# Nanobody design against a C1q-like domain-containing protein

The target is a C1q-like domain-containing protein from the Bacillus cereus group.

Target sequence: MNFRAEKNVAQSFTSPADIQVSYGSIIFNNGGGYSPVTNTFTAPINGIYLFSASIGFNPTLGTISTLRITIRKNLVSVASQTGTITTGGTPQLEITTIIDLLAGQTIDIQFSAAENGTLTVGSSNFFSGALLP

Starting nanobody, numbered sequentially along the chain: QVQLVESGGGLVQAGGSLRLSCAASGISISIVDLAWYRQDPGKQRALVARITKGGSAYYDDSVKGRFTISRDNAKNTVHLQMNSLKPEDTAVYYCNAFDPTLFKHYWGQGTQVTVSS

A model of the two together, with the target as the first chain:
């Protein structure tokens, strides 16, 4: 059970908000747990899963913003990272965690930023996960 | 209770200058990012200028070279010097503080800037 999805559609962001991040390009989806329609991983079986996600952001004004990326389990935050991106230096914010899931429980990625802007696209913007042994 | 109070708005002829001021209370501005936003009728607020707690300033392209944001941590104030004003600069201007620890914005009540041709 493992997947990787990459961001293929830019998302507009207006502060303040929390939005779900879309990852529409399926690279692999072994076990079929990830849906690019809902942007959500649904655990096919009980287990301990590793998740990693990355996002990039282009502020409407200037080259700097504070971002927050959140992993949600059943739409409730279970991990967050806050960081500052600069388009000339630190363009991405990433998060990784290990989560215990029952079959049918969901994982998705939520985003917020201090500035208005656009979530960017490309292979550096991903959502991936794997069932651990 | 955090409060931000803007002043310095008004009517000015094109090519003129205004200096907006924002006094903060209930929070030390030394720990926040500060900004000025504008709002046109029926639209969302748009960022005009931002100054980080470290002093780095960022500007919308439409105001670069004409507007200057500054902070005075000792007086707990932020300013926007608006030079070479144009009729399209007409809007309500809002002072903003962003606390990156709480991930929270604070807003003033706004001050009207009107630039006549």
């Amino acid at each position: 059970m493992n997947f990787r999805a990459e961001k293929n559609v830019a998302q507009s962001f207006t502060s303040p908000a929390d939005i779900q991040v879309s990852y529409g390009s399926i690279i692999f989806n072994n076990g079929g747990g990830y849906s690019p329609v809902t942007n959500t991983f649904t655990a096919p079986i009980n287990g301990i899963y590793l998740f990693s996600a990355s996002i990039g952001f282009n502020p409407t004004l200037g080259t700097i913003s504070t971002l927050r990326i959140t992993i949600r389990k059943n739409l409730v935050s279970v991990a967050s990272q806050t960081g500052t991106i600069t388009t000339g230096g630190t363009p991405q914010l990433e998060i990784t965690t290990i989560i215990d899931l029952l079959a049918g429980q969901t994982i998705d990625i939520q985003f917020s930023a201090a500035e208005n802007g656009t979530l960017t696209v490309g292979s550096s913007n991903f959502f991936s996960g794997a069932l651990l042994p | 209770q955090v409060q931000l109070v803007e002043s310095g708005g008004g009517l000015v002829q094109a090519g003129g200058s205004l200096r907006l001021s924002c006094a903060a209370s209930g929070i030390s501005i030394s720990i926040v990012d500060l900004a000025w936003y504008r709002q046109d009728p029926g639209k969302q607020r748009a960022l005009v200028a931002r100054i980080t707690k470290g002093g780095s300033a960022y500007y919308d392209d439409s105001v670069k070279g004409r507007f200057t944001i500054s902070r005075d941590n000792a007086k707990n104030t932020v300013h926007l010097q608006m030079n070479s004003l144009k009729p399209e600069d007409t809007a309500v201007y809002y002072c903003n503080a962003f606390d990156p620890t709480l991930f929270k914005h604070y807003w003033g009540q706004g001050t009207q800037v009107t630039v006549s041709s």

Every structure and binding outcome described here is computed, not measured.

## Step 1: Y58L, F98G, F103T

Making Y58L in the nanobody's CDR2, with F98G and F103T in CDR3, is predicted to impair binding relative to the start. The substitutions remove three aromatic rings, but neither design has a reliable placement on the target, so contacts cannot explain the difference. The starting sequence stays.

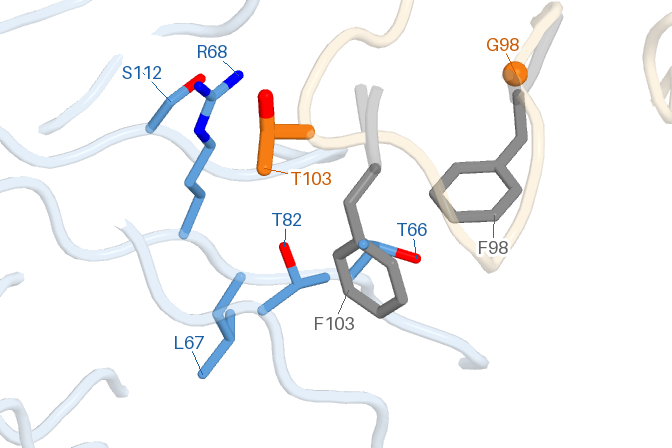
F103T and F98G near target T66, R68 and T82, with the old binder overlaid on the new pose, old side chains in gray, new ones in orange and target residues in blue. These views use one predicted model apiece and draw its polar contacts as dashes; some don't hold up in repeat predictions, and the text doesn't count them.

## Step 2: Y59L, F98L, H105W

Y59L in CDR2, with F98L and H105W in CDR3, gives a predicted gain. The nanobody now settles into a defined position. Its W105 lies against target P16, A113 and A114, its L98 meets target T66 and A114, and its L59 just grazes target L61.

Proline and alanine offer small nonpolar surfaces that a broad tryptophan ring can cover, which may help, though no single substitution can take the credit. All three are carried forward as the best design so far.

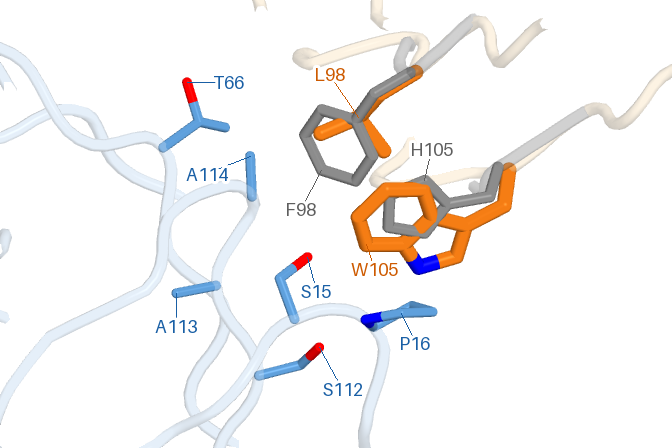
H105W and F98L near target P16, T66, A113 and A114, with the old binder overlaid on the new pose.

## Step 3: F103L

F103L in CDR3 is predicted to weaken binding sharply. The phenylalanine rests against target T66, L67, R68, T82, S112 and A113, and with leucine the nanobody no longer docks reliably. Leucine is also hydrophobic, so the ring's size and flat face probably matter across these target strands. F103 stays.

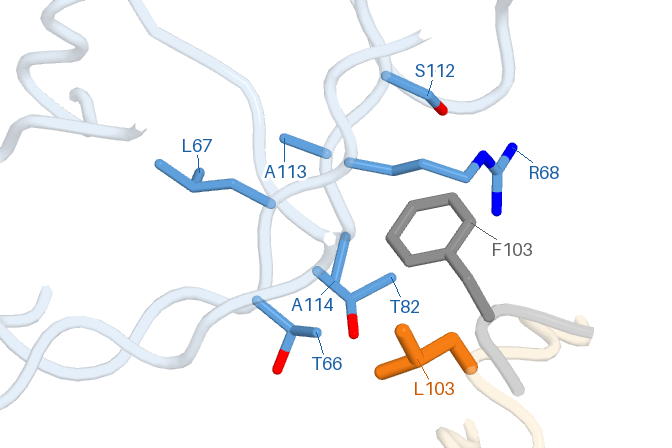
F103L beside target T66, L67, R68, T82, S112 and A113.

## Step 4: R50F, Y58T, F103K

R50F and Y58T in CDR2, combined with F103K, bring a large predicted loss. Beforehand, binder R50 contacts target A114, and binder Y58 lies on the target loop at L61 and G62. The variant has no dependable binding position. Swapping the F103 ring for a flexible, positive lysine beside target R68 could be enough to explain this, but the other two substitutions may contribute. None is kept.

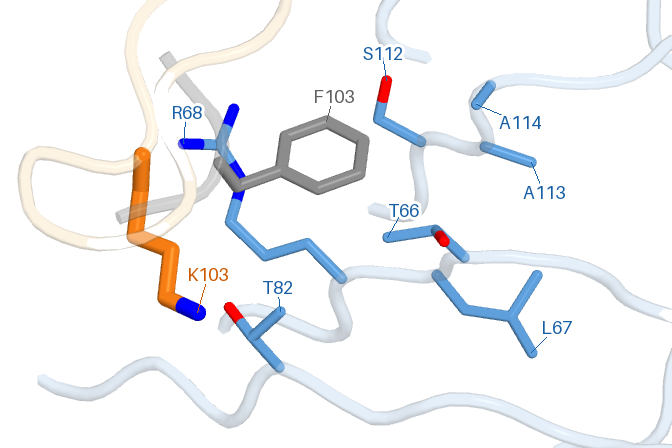
F103K near target T66, R68 and T82, overlaid on the earlier design's pose.

## Step 5: D33E, Y58N, P100F

Together, D33E in CDR1, Y58N and P100F in CDR3 are predicted to impair binding severely. Binder D33 hydrogen-bonds to target T66, and binder P100 sits against the same threonine. Glutamate keeps the charge but reaches farther, phenylalanine replaces a compact residue that restrains the loop, and asparagine offers less surface to target L61. Any of these might explain why the docking becomes uncertain, and the set is dropped.

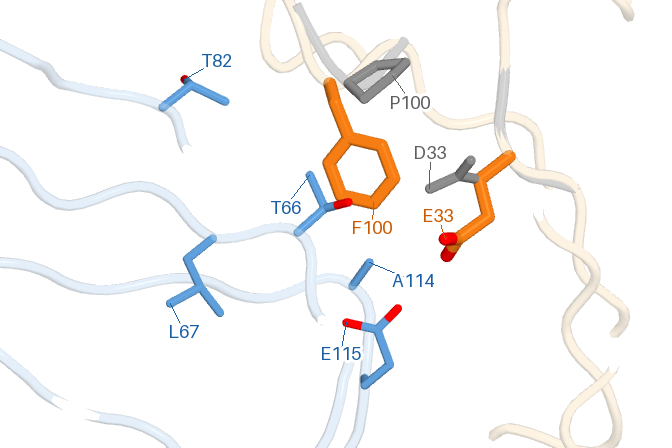
P100F and D33E near target T66, T82 and A114, overlaid on the earlier design's pose.

## Step 6: Y58F

Y58F leaves predicted binding essentially unchanged. The tyrosine contacts target L61 and G62, while phenylalanine retains only G62. The hydroxyl therefore seems dispensable, but removing it offers no advantage, so the best design so far keeps Y58.

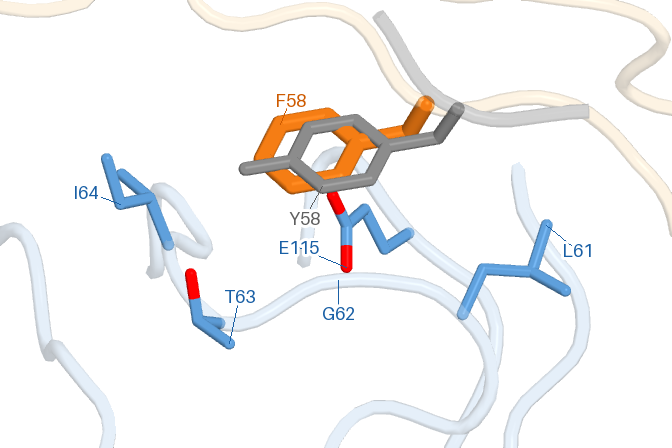
Y58F beside target L61, G62, I64 and E115.

## Step 7: F103D

A large predicted loss follows F103D, and the model can no longer place the nanobody with confidence. Aspartate might in principle pair with target R68, but it cannot cover the surface from target T66 to A113 as the ring does, and burying its charge would be costly. As with leucine, the missing ring is the likely problem. F103 is retained.

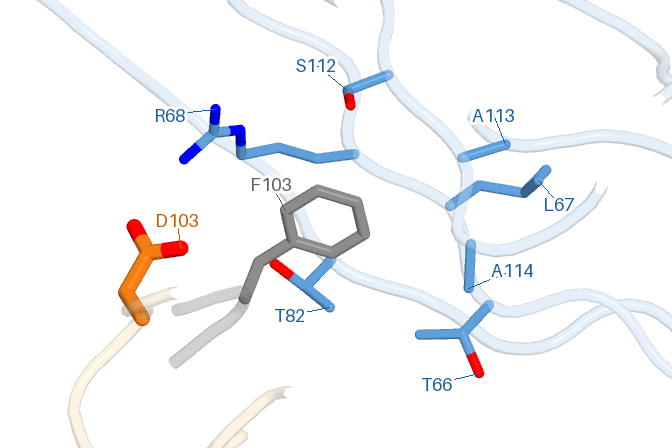
F103D near target T66, R68, T82 and S112, overlaid on the earlier design's pose.

## Step 8: R50K, Y58G, L98D

The combination of R50K, Y58G and L98D is predicted to weaken binding greatly. Lysine preserves the charge of binder R50 but not its flat guanidinium group. Glycine removes the side chain that meets target L61 and G62, and aspartate puts a charge where binder L98 touches target T66 and A114. No clear complex emerges to separate these effects, and all three are discarded.

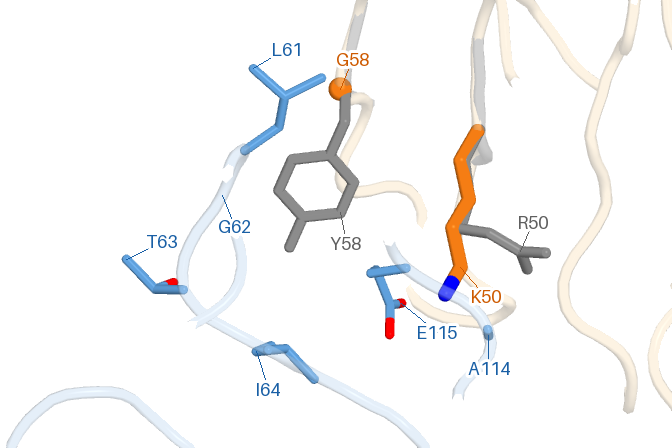
R50K and Y58G near target L61, G62, A114 and E115, overlaid on the earlier design's pose.

## Step 9: D33F, R50H, P100R

With D33F, R50H and P100R, the predicted loss is again large. Phenylalanine cannot make binder D33's hydrogen bond to target T66, histidine has less reach than arginine toward target A114, and a long, charged side chain replaces the proline next to target T66. The docking becomes unreliable without revealing which matters most. The best design so far stands.

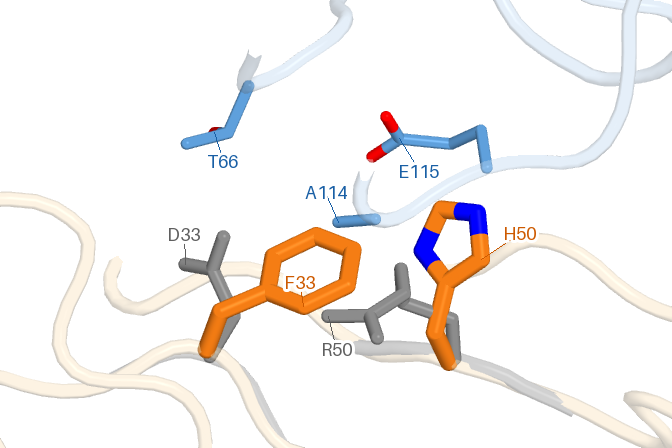
R50H and D33F near target T66, A114 and E115, overlaid on the earlier design's pose.

## Step 10: D33G, R50Y, F103L

D33G, R50Y and F103L are predicted to impair binding heavily. The substitutions remove the side chain that hydrogen-bonds to target T66, the arginine at target A114 and the CDR3 phenylalanine, leaving no settled pose. Since F103L does similar damage alone, this step says little about the other two. All are rejected.

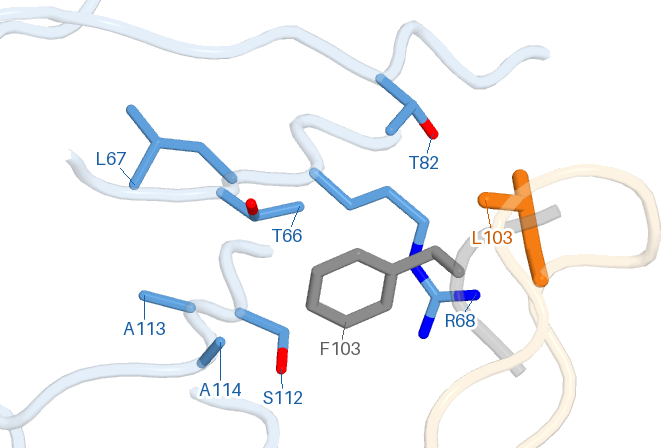
F103L near target T66, L67, R68 and T82, overlaid on the earlier design's pose.

## Step 11: R50V

On its own, R50V produces a large predicted loss. Binder R50 contacts target A114, next to the acidic E115, and with valine the nanobody has no well-defined position. A short hydrophobic side chain might seem a good partner for alanine, but arginine's reach and charge probably count for more here. R50 remains.

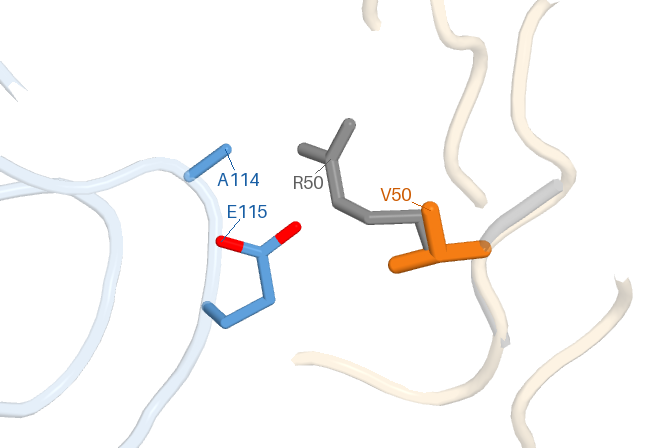
R50V near target A114 and E115, overlaid on the earlier design's pose.

## Step 12: L98M

L98M is predicted to weaken binding drastically. The leucine sits against target T66 and A114, whereas the methionine variant fails to dock convincingly. Those modest contacts do not explain so large an effect from a conservative substitution. Leucine's branched, less flexible shape may help hold CDR3 in place, and it is kept.

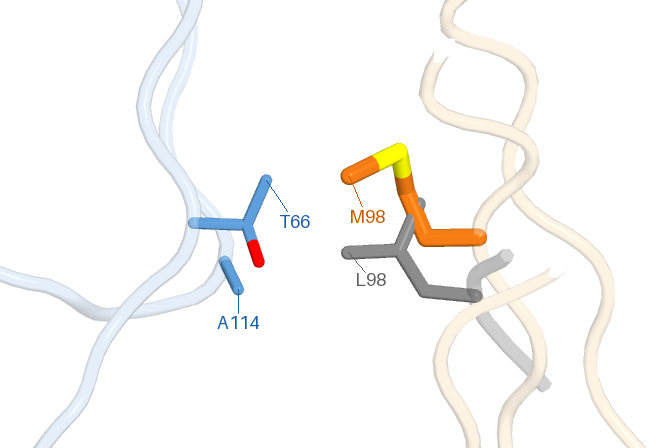
L98M beside target T66 and A114.

## Step 13: Y58W, L59K, F103V

Y58W, L59K and F103V add up to a large predicted loss, with no trustworthy placement on the target. Tryptophan adds bulk by target L61 and G62, and lysine replaces a leucine that only brushes target L61. Given the single substitutions at binder position 103, the small valine is the likeliest cause, although it is not isolated here. None is carried forward.

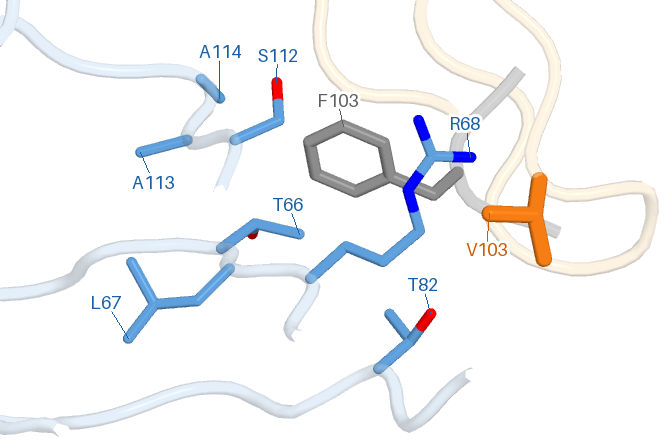
F103V near target T66, R68, T82 and A113, overlaid on the earlier design's pose.

## Step 14: Y58L

Y58L alone is predicted to improve binding. Leucine keeps the contact with target L61 and trades G62 for E115. Elsewhere, the nanobody's framework residue R45 gains a contact with target P16.

Since phenylalanine makes no real difference here, a smaller, branched side chain may fit this loop better than a ring. Y58L is also part of the losing set in step 1, a reminder that a group's result need not apply to each member. This variant becomes the best design so far.

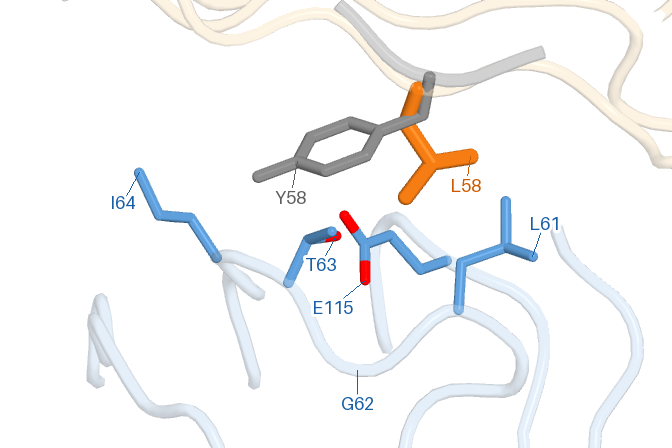
Y58L beside target L61, G62, I64 and E115.

## Step 15: R50I, P100F, T101F

R50I, with P100F and T101F in CDR3, is predicted to impair binding substantially. In the best design so far, binder R50 lies against target A114 and E115 and forms a salt bridge with E115, which isoleucine cannot make. Binder P100 lightly touches target T66, T82 and T84, and binder T101 skims T82, so two new rings might also crowd or reshape the loop. The pose becomes uncertain, and the set is dropped.

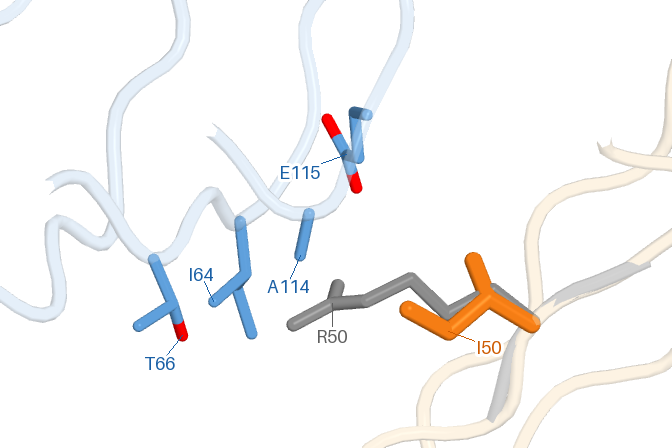
R50I near target I64, T66, A114 and E115, overlaid on the earlier design's pose.

## Step 16: I31S, T52I, A57T

I31S in CDR1, with T52I and A57T in CDR2, is predicted to strengthen binding greatly. Binder position 52 contacts target I64 both before and after, but isoleucine gives it a fully nonpolar partner. Binder T57 now grazes I64, where alanine makes no lasting contact, and position 31 has no consistent target contact in either form.

Some contacts weaken or disappear: binder R45 with target P16, binder L58 with target E115, and binder L98 with target T66. Better hydrophobic packing around I64 plausibly outweighs these, though the three substitutions are not tested separately. All are carried forward.

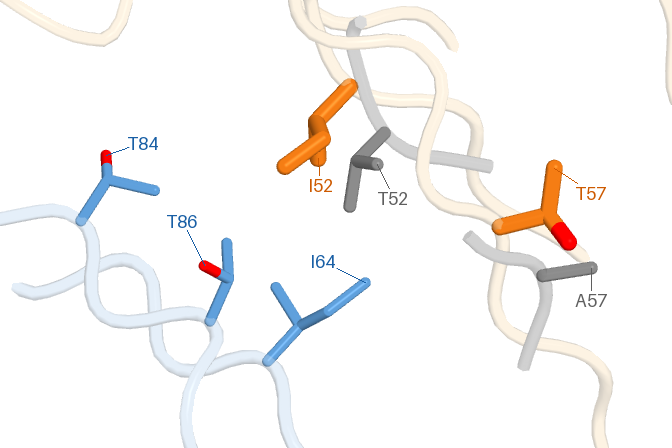
T52I and A57T near target I64, T84 and T86.

## Step 17: L98Y, P100N, L102G

L98Y, P100N and L102G, all in CDR3, cause a large predicted loss and leave the docking unresolved. The original residues make only light contacts: L98 with target T66 and A114, P100 with target T66, T82 and T84, and L102 with target R68. Adding bulk at 98 and flexibility at 100 and 102 may instead disturb the loop that presents binder F103. The substitutions are not kept.

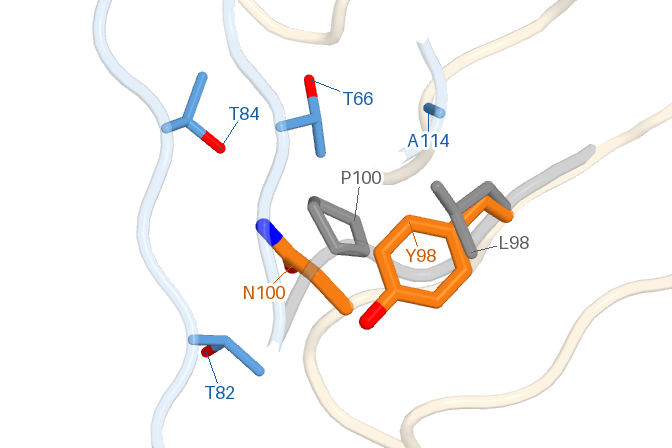
L98Y and P100N near target T66, T82, T84 and A114, overlaid on the earlier design's pose.

## Step 18: R50Y

R50Y is predicted to weaken binding severely, and the nanobody loses its defined position. Tyrosine is large and can hydrogen-bond, but it cannot replace arginine's salt bridge to target E115. Together with R50V, this suggests that the site needs a long, positively charged side chain. R50 stays.

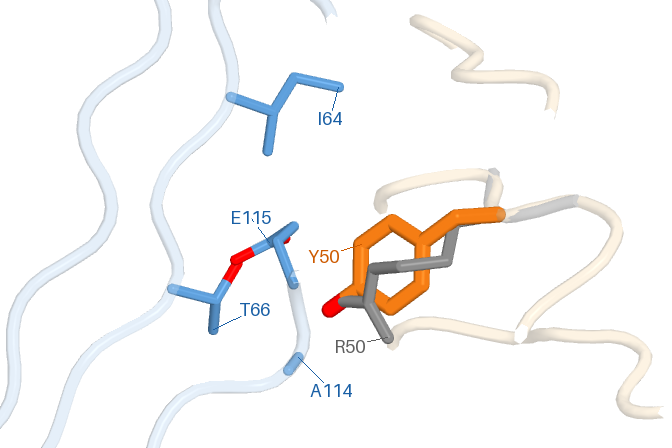
R50Y near target I64, T66, A114 and E115, overlaid on the earlier design's pose.

## The final design and what the target wants

The best design overall comes from step 16 and carries I31S, T52I, A57T, Y58L, Y59L, F98L and H105W. It has a confidently modelled interface and is predicted to bind far better than the start.

Final sequence: QVQLVESGGGLVQAGGSLRLSCAASGISISSVDLAWYRQDPGKQRALVARIIKGGSTLLDDSVKGRFTISRDNAKNTVHLQMNSLKPEDTAVYYCNALDPTLFKWYWGQGTQVTVSS

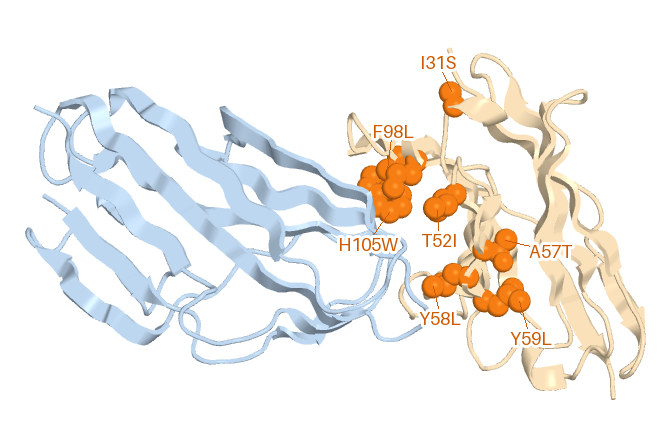
The final complex, with the target in pale blue, the binder in pale orange and the side chains that differ from the start as orange spheres.

The predictions favor phenylalanine at binder position 103, spanning target T66, L67, R68, T82, S112 and A113, and arginine at 50, lying against target A114 and forming a salt bridge with E115. They also favor branched hydrophobic residues along the target loop that holds L61 and I64. Binder I52 and L58 both meet I64, as does S56, and L58 also reaches L61.

Aromatic side chains appear to suit the patch around target P16, which binder W105, W107 and Y37 all cover. W105 also contacts target A114, while the framework Y37 hydrogen-bonds to target S15 and the backbone of A114. The backbone of binder T101 adds a hydrogen bond to target T82.

The predictions argue against smaller or charged replacements for binder F103, uncharged replacements for R50, and even methionine in place of L98, despite its light contacts. Substitutions at binder D33 and P100 appear only in losing combinations, so leaving them alone is a more tentative recommendation.